Biochemist: The target is the plasmid stabilization protein from Bacteria.
Target sequence: MNSAKFDPEAQAEFLSAVMYYEKCQEGLGRRFRLLVESAVQKIVESPFIYRTLKAPFRRYLLPKFPYSIIYSIEPDHIRIIAVAHNKRKPGYWSNRFQNLQKSSDK
The starting antibody Fv, with VH and VL each numbered straight along its own chain: VH: QVQLQQSGAELAKPGASVNLSCKASGYTFTEYVMHWVKQRPGQGLEWIGYIDLSLDIISYNQQFKDKATLTADKSSSTAYMQLSRLTYEDSSVYYCARALGDEILYMFAMGVWGTGTTVTVSS VL: DVLMTQIPLSLPVSLGDQASISCRSSQNLSEFEWFIFREWYLQKPGQSPKLLIYKVSNRASGVPDRFSGSGSGTDFTLKISRVEAEDLGVYYCFQGDVLSATFGSGTKLEIK

Structure prediction before any mutation:
């Protein structure tokens, strides 16, 4: 049961947020990381209880930080699609679900 | 044709400062993380820190926080490292090294290296 | 305070031998393996370091397939299936997160 797999874009979003918060205040990036790790554990434990957006997307709203974890439930794992700042355009991550390659040059 | 051209050897006295340069070419300078690495004669590599111009972030190894200052000039595509209050322990070869790709997931994969600048601290 | 131990410090081999070099962190840094950067570098005498392996197991461009990387948790390993003369030099592991990083102490691969 149980594993979560981050899309590469979600990994990058998470790492950038950790760097950003640590620049704001020493130790804040580490606190953000620990909170995301805890949130992912909660999602894996109870994947169906958090808010459904447009299918198949679901959202876990992080406490204390203006971020959400966007995920989908796959047959054998939880797919973490985005670590999304709440003020970004809703659904900006939606093309990731299809495994489409995002390209900055297209 | 990605290249990192480092400045020439430096001879300095204890207590002085030196400014080392690393001129980048063949890529978009501001999109890649640049690292600096120290190697004392006959010894191993020590990571000094990085500068990420796209995020305006500089990170230092704690041991170098009061020794090294990383800056860059975007218009000349040149990274700089100033070494202050030089001691004999600062005599080393100093490398700049660029990340393999412009994505954060590659930021510590130092794929392109300069040839190094030798700093010699002597009386 | 995360300590990193690289072993062995010296590895004498005959050409054609298999070689194995390991690095270990004193503590697990993250629940997410991809959060921690783990690389291997080779420095041949008189040259700048060269990236061999990045993100634990990915060979850099031009690196022969006799080099392989593996690891998880606190440990990661570089293996050379058949040592050739061009492989001699000092190998450094490297580990970090986006906030800080360190090199291992180095392993000198040399002909016995």
Every gain, loss or tie we discuss is a computed estimate, as are the structures; none of it has been measured. In the computational model, does VL E31Q tighten or loosen the complex with the target?

Structural biologist: It tightens the predicted complex, so this design becomes the baseline. VL Glu31, in CDR-L1, lies against the target's Glu37 and hydrogen-bonds to it through its own backbone. Gln31 keeps the packing, and its side chain now hydrogen-bonds to the backbone of Glu37. A likely reason is that the mutation removes one of two neighbouring negative charges.

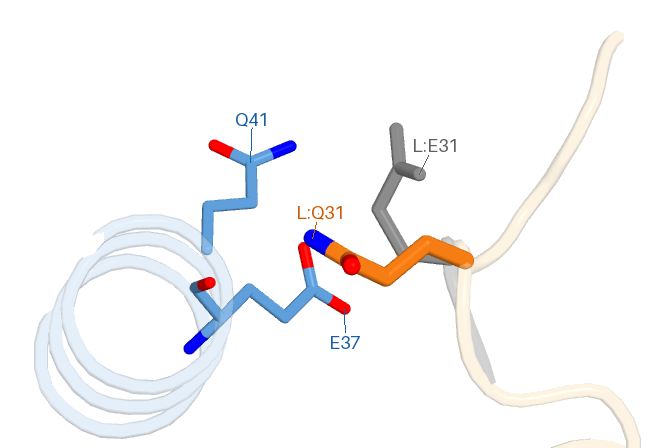
Close-up of VL E31Q, with the old side chain in gray, the new one in orange and the target's Glu37 and Gln41 in blue. Dashes in these pictures mark polar contacts in a single prediction; the discussion ignores those that don't recur across predictions.

Biochemist: Next is VH I104L, in CDR-H3. Does it damage binding to the target?

Structural biologist: It doesn't; predicted binding is stable, and the baseline stays as it was. Ile104 packs against the target's Ala12, Leu15, Ser16 and Met19. Leu104 keeps all but Ala12. Elsewhere, VH Lys65 gains a salt bridge with the target's Glu26, and VH Leu105 touches Leu15. The tie probably reflects how alike the two side chains are in size and greasiness.

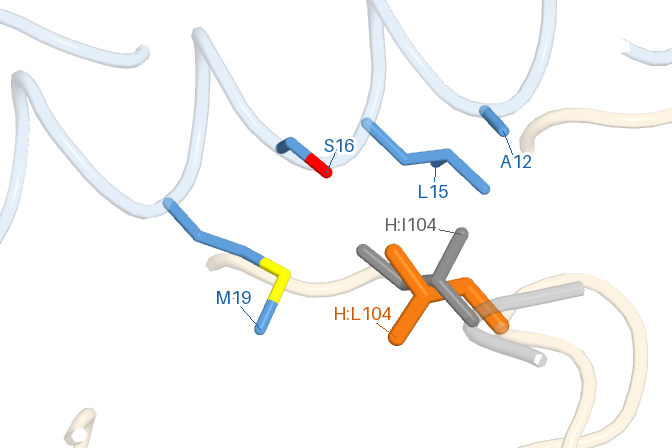
Close-up of VH I104L with the target's Ala12, Leu15, Ser16 and Met19.

Biochemist: Could VH Y50N + VL F35M cost the binder some of its grip on the target?

Structural biologist: Yes, the predicted grip loosens, and the baseline is kept. In CDR-H2, Tyr50 packs on the target's Met19, while Asn50 makes no lasting contact. In CDR-L1, Met35 keeps Phe14, Leu15 and Arg33 but loses Val18. VL Asp97 does gain a salt bridge with Arg33. Small, polar Asn is probably a poor partner for Met19, but the two mutations came together, so the blame can't be divided.

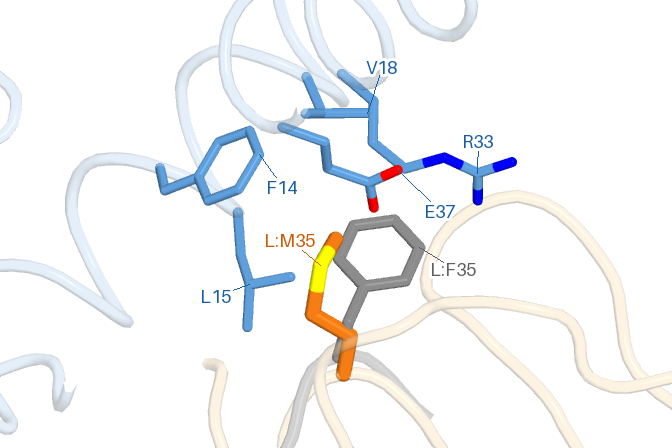
Close-up of VL F35M with the target's Phe14, Leu15, Val18, Arg33 and Glu37.

Biochemist: Does the VH I57F + L105N variant still hold onto the target as well as before?

Structural biologist: Yes, and even better, by prediction; it is the new baseline. In CDR-H2, Ile57 reaches only Met19, whereas Phe57 also covers the target's Glu22 and Lys23. In CDR-H3, Leu105 gives up its packing on Pro8 and Gln11, and Asn105 puts nothing lasting in its place. VH Ile104 also loses Ala12, Ser16 and Met19, while VH Lys65 pairs with Glu26. The broader Phe ring may outweigh those losses, though this pair alone can't prove it.

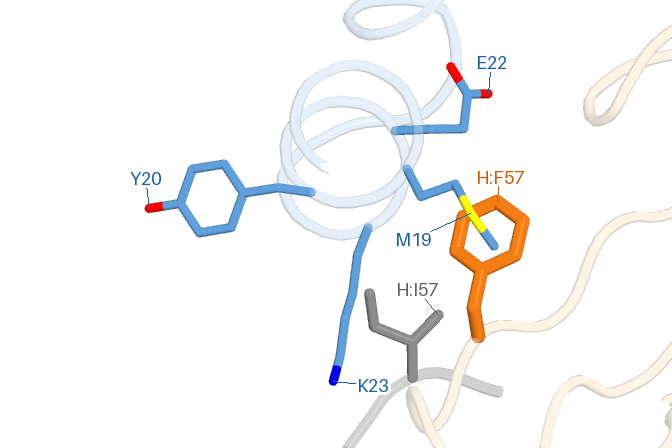
Close-up of VH I57F with the target's Met19, Tyr20, Glu22 and Lys23.

Biochemist: Position 57 can be tested alone. Would VH F57L strengthen how the binder grips the target?

Structural biologist: No, it weakens the predicted grip, and the baseline keeps Phe57. Leu57 still touches Met19 and Lys23 but loses Glu22. That happens even though VH Ile104 and Met107 both gain packing on Met19. The inference is that Leu is too small to cover what the aromatic ring covers. This supports Phe57, without settling what L105N contributed.

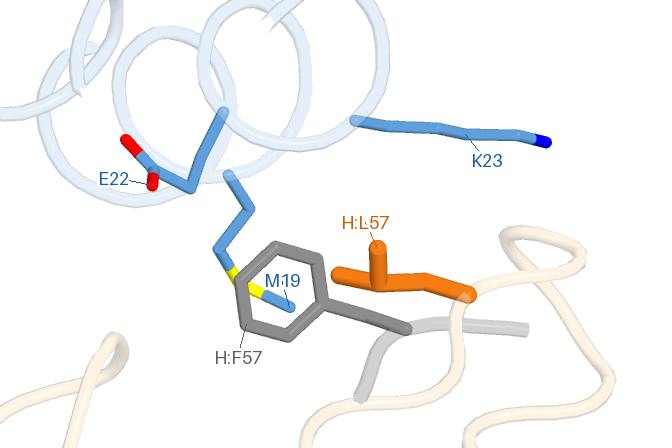
Close-up of VH F57L with the target's Met19, Glu22 and Lys23.

Biochemist: In the computational model, does VH D52Y, also in CDR-H2, tighten or loosen the complex?

Structural biologist: Neither; the modelled complex is about as strong as before, and the baseline is unchanged. Asp52 only grazes the target's Met19, while Tyr52 packs properly against it. VH Ile104 also gains Met19, and VL Trp34 gains Leu15, against the loss of VL Phe32 on Val36. On contacts alone one might expect a gain, so they don't explain the tie.

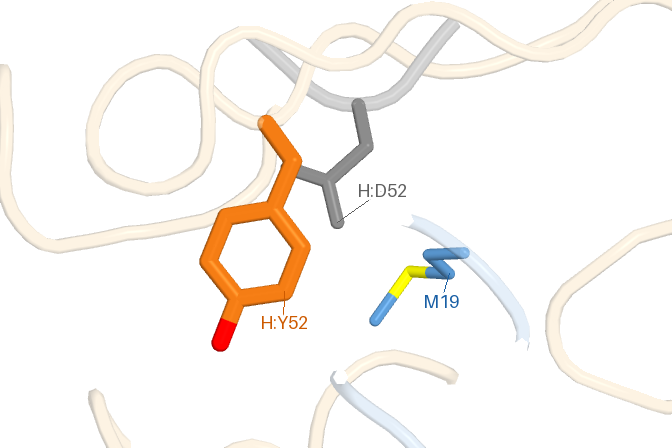
Close-up of VH D52Y with the target's Met19.

Biochemist: Assess whether VL F32W + W34Q, both in CDR-L1, damages binding to the target.

Structural biologist: It does; predicted binding suffers, and the baseline stands. Phe32 packs on the target's Phe6, Phe14, Val36, Glu37 and Val40; Trp32 keeps only Glu37 and Val40, adding Ala4. Trp34 packs on Phe6, Gln11 and Phe14; Gln34 keeps Phe6 and gains hydrogen bonds to Phe6 and Gln11. Those new polar contacts probably don't repay the lost greasy surface, though the two mutations can't be separated.

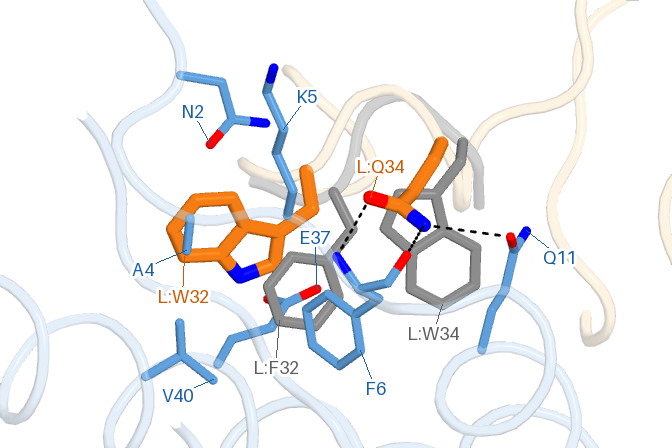
Close-up of VL F32W + W34Q with the target's Asn2, Ala4, Lys5, Phe6, Gln11, Glu37 and Val40.

Biochemist: Could VH L55Y + E103D cost the binder some of its grip?

Structural biologist: No, the predicted grip tightens, and this design becomes the baseline. In CDR-H2, Leu55 packs on Met19 alone, while Tyr55 spreads over the target's Leu15, Ser16 and Met19. Residue 103, in CDR-H3, has no lasting target contact as Glu or as Asp. The larger Tyr is the likelier source of the gain, but no design tests it alone.

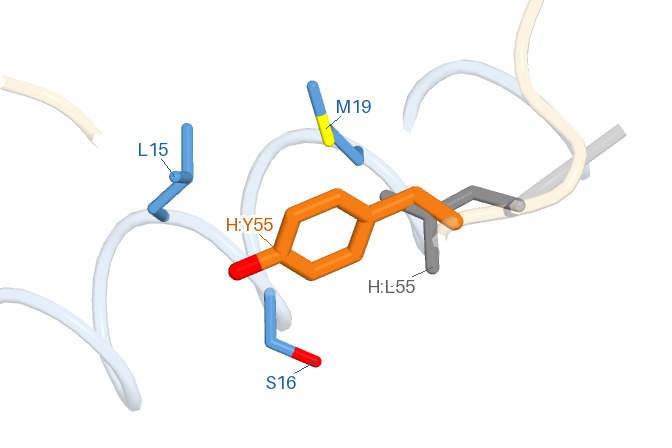
Close-up of VH L55Y with the target's Leu15, Ser16 and Met19.

Biochemist: Tyr52 returns with a partner. Does the VH D52Y + G101S variant still hold onto the target as well as before?

Structural biologist: Yes, and even better, by prediction, so it is carried forward as the baseline. Tyr52 again packs on Met19, and residue 101, in CDR-H3, touches nothing for long either way. The whole binder shifts on the target: VH Ile104 gains Ala12, Ser16 and Met19, while VL Phe32 loses Phe6 and Phe14. Better burial around Met19 may be the reason. D52Y alone was neutral on an earlier baseline, so the credit stays shared.

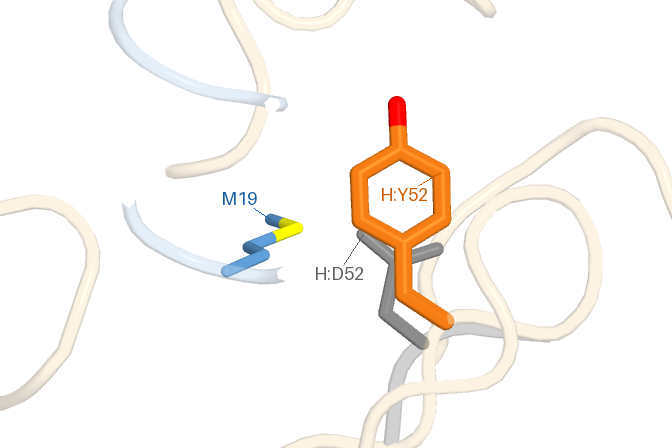
Close-up of VH D52Y with the target's Met19.

Biochemist: Would VH L100R + Y106N, in CDR-H3, strengthen how the binder grips the target?

Structural biologist: No, predicted binding stays roughly where it was, as does the baseline. Leu100 has no lasting contact, while Arg100 forms a salt bridge with Asp105, near the target's C-terminal end. Tyr106 merely brushes Ser104, and Asn106 loses even that. The contacts don't show why a new charge pair brings no benefit.

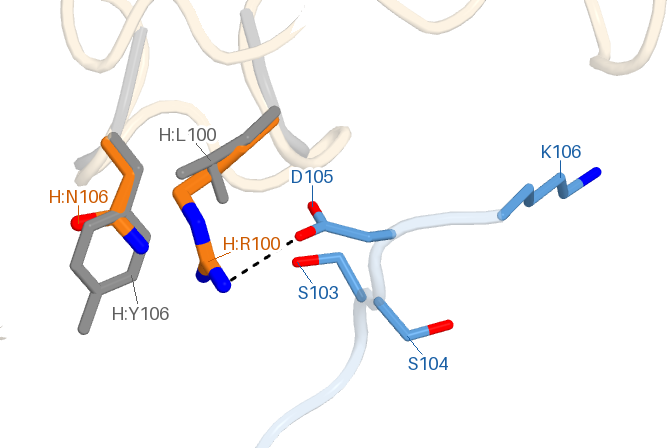
Close-up of VH L100R + Y106N with the target's Ser103, Ser104, Asp105 and Lys106.

Biochemist: In the computational model, does VH Y52D + Y106K tighten or loosen the complex?

Structural biologist: It loosens the predicted complex by a large margin, and the baseline keeps both tyrosines. Asp52 still touches Met19, and Lys106 has no lasting contact. A small charged side chain is probably a worse match for Met19 than Tyr, but the contacts don't account for so large a drop, and the mutations came as a pair.

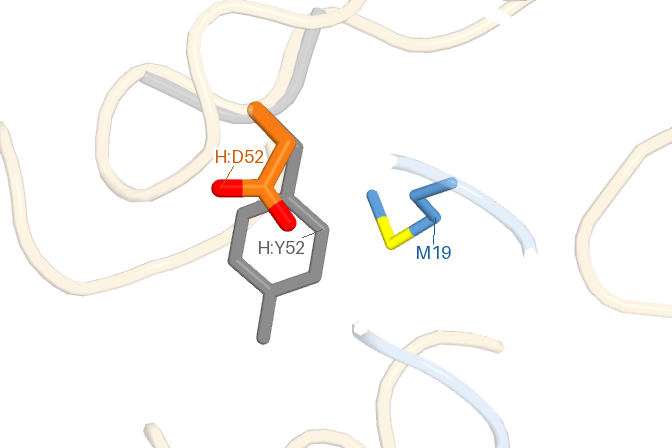
Close-up of VH Y52D with the target's Met19.

Biochemist: Assess whether VH D102Y, in CDR-H3, damages binding.

Structural biologist: It doesn't; predicted binding is stable, and the baseline is retained. Asp102 only skims the target's Lys106, and Tyr102 makes no lasting contact. Elsewhere, VL Phe32 gains Phe6 and VL Trp34 gains Leu15, but VL Asp97 loses its salt bridge with Arg33. These changes may cancel out.

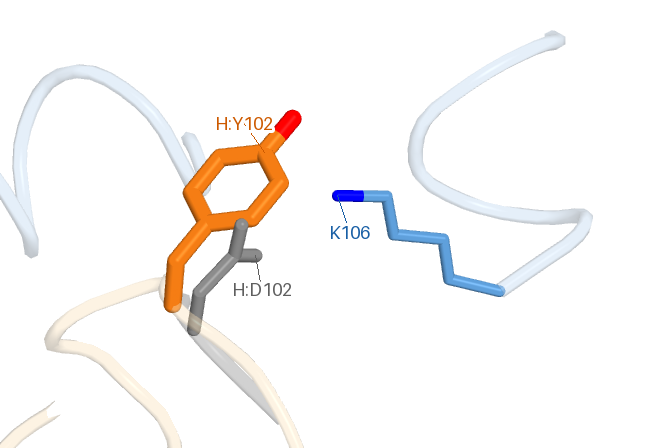
Close-up of VH D102Y with the target's Lys106.

Biochemist: Could VL F35R, in CDR-L1, cost the binder some of its grip?

Structural biologist: No, the grip tightens in the prediction, and this design becomes the baseline. Phe35 packs on the target's Phe14 and Glu37. Arg35 keeps both, adds a salt bridge with Glu37 and also lies against Arg33, a like charge. VL Ser30 loses its hydrogen bond to Glu37, but VL Trp34 gains Val36 and a backbone hydrogen bond to Gln11. The attraction to Glu37 probably outweighs the repulsion from Arg33.

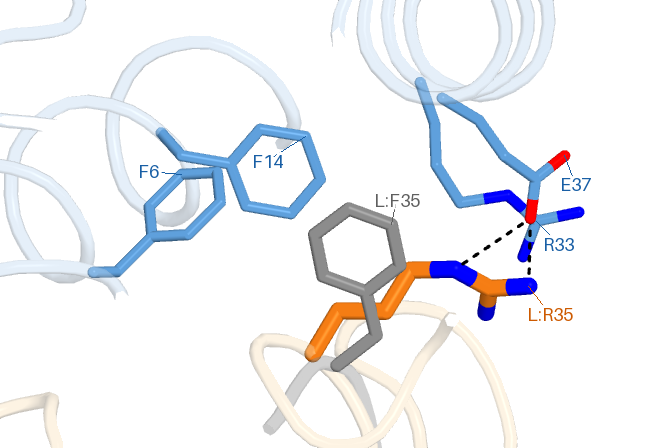
Close-up of VL F35R with the target's Phe6, Phe14, Arg33 and Glu37.

Biochemist: Does the VH Y52L variant still hold onto the target as well as before?

Structural biologist: No, it is predicted to hold on far less well, and the baseline keeps Tyr52. Leu52 still packs on Met19, but VH Tyr50 loses that residue, VH Ile104 loses Ala12, and VH Asp56 loses its salt bridge with Lys23. Leu is greasy but smaller and not aromatic, so it probably can't fill Tyr's place here.

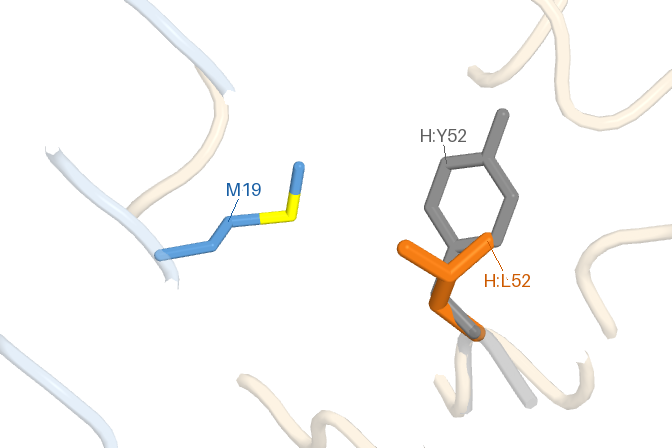
Close-up of VH Y52L with the target's Met19.

Biochemist: Which design is best overall?

Structural biologist: The one that introduced VL F35R, predicted to be far better than the start. It carries VH D52Y, L55Y, I57F, G101S, E103D and L105N, plus VL E31Q and F35R.
Final sequences: VH: QVQLQQSGAELAKPGASVNLSCKASGYTFTEYVMHWVKQRPGQGLEWIGYIYLSYDFISYNQQFKDKATLTADKSSSTAYMQLSRLTYEDSSVYYCARALSDDINYMFAMGVWGTGTTVTVSS VL: DVLMTQIPLSLPVSLGDQASISCRSSQNLSQFEWRIFREWYLQKPGQSPKLLIYKVSNRASGVPDRFSGSGSGTDFTLKISRVEAEDLGVYYCFQGDVLSATFGSGTKLEIK

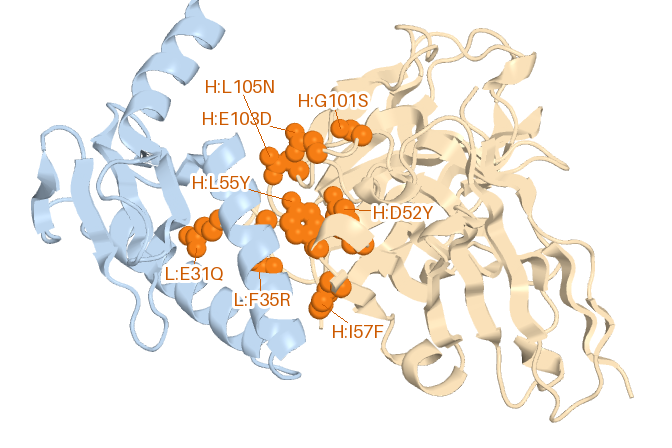
The whole final complex, with the target in pale blue, the binder in pale orange and the side chains that differ from the start as orange spheres.

Biochemist: So what does this target want from a binder?

Structural biologist: The predictions favor a broad, largely aromatic surface around the target's Met19. VH Tyr50, Tyr52, Tyr55 and Phe57 supply it from CDR-H2, with Ile104 and Met107 helping from CDR-H3. The clearest evidence is at 57, where Leu alone is worse than Phe, and at 52, where Leu alone is far worse than Tyr in the later baseline. The case for Tyr50 and Tyr55 rests on paired mutations. At 104, Ile and Leu look interchangeable.

Around that patch, charges should be matched: VH Asp56 with Lys23, VH Lys65 with Glu26, VL Asp97 with Arg33, and VL Arg35 with Glu37. Next to Glu37, the predictions favor neutral Gln over Glu at VL 31. VL Phe32 and Trp34 are best kept as a greasy pair, since changing both together weakens predicted binding.

What to avoid is small or polar side chains facing Met19, and negative charge beside Glu37. Nor should a new contact be taken as a gain in itself: the added salt bridge to Asp105 brings no predicted benefit.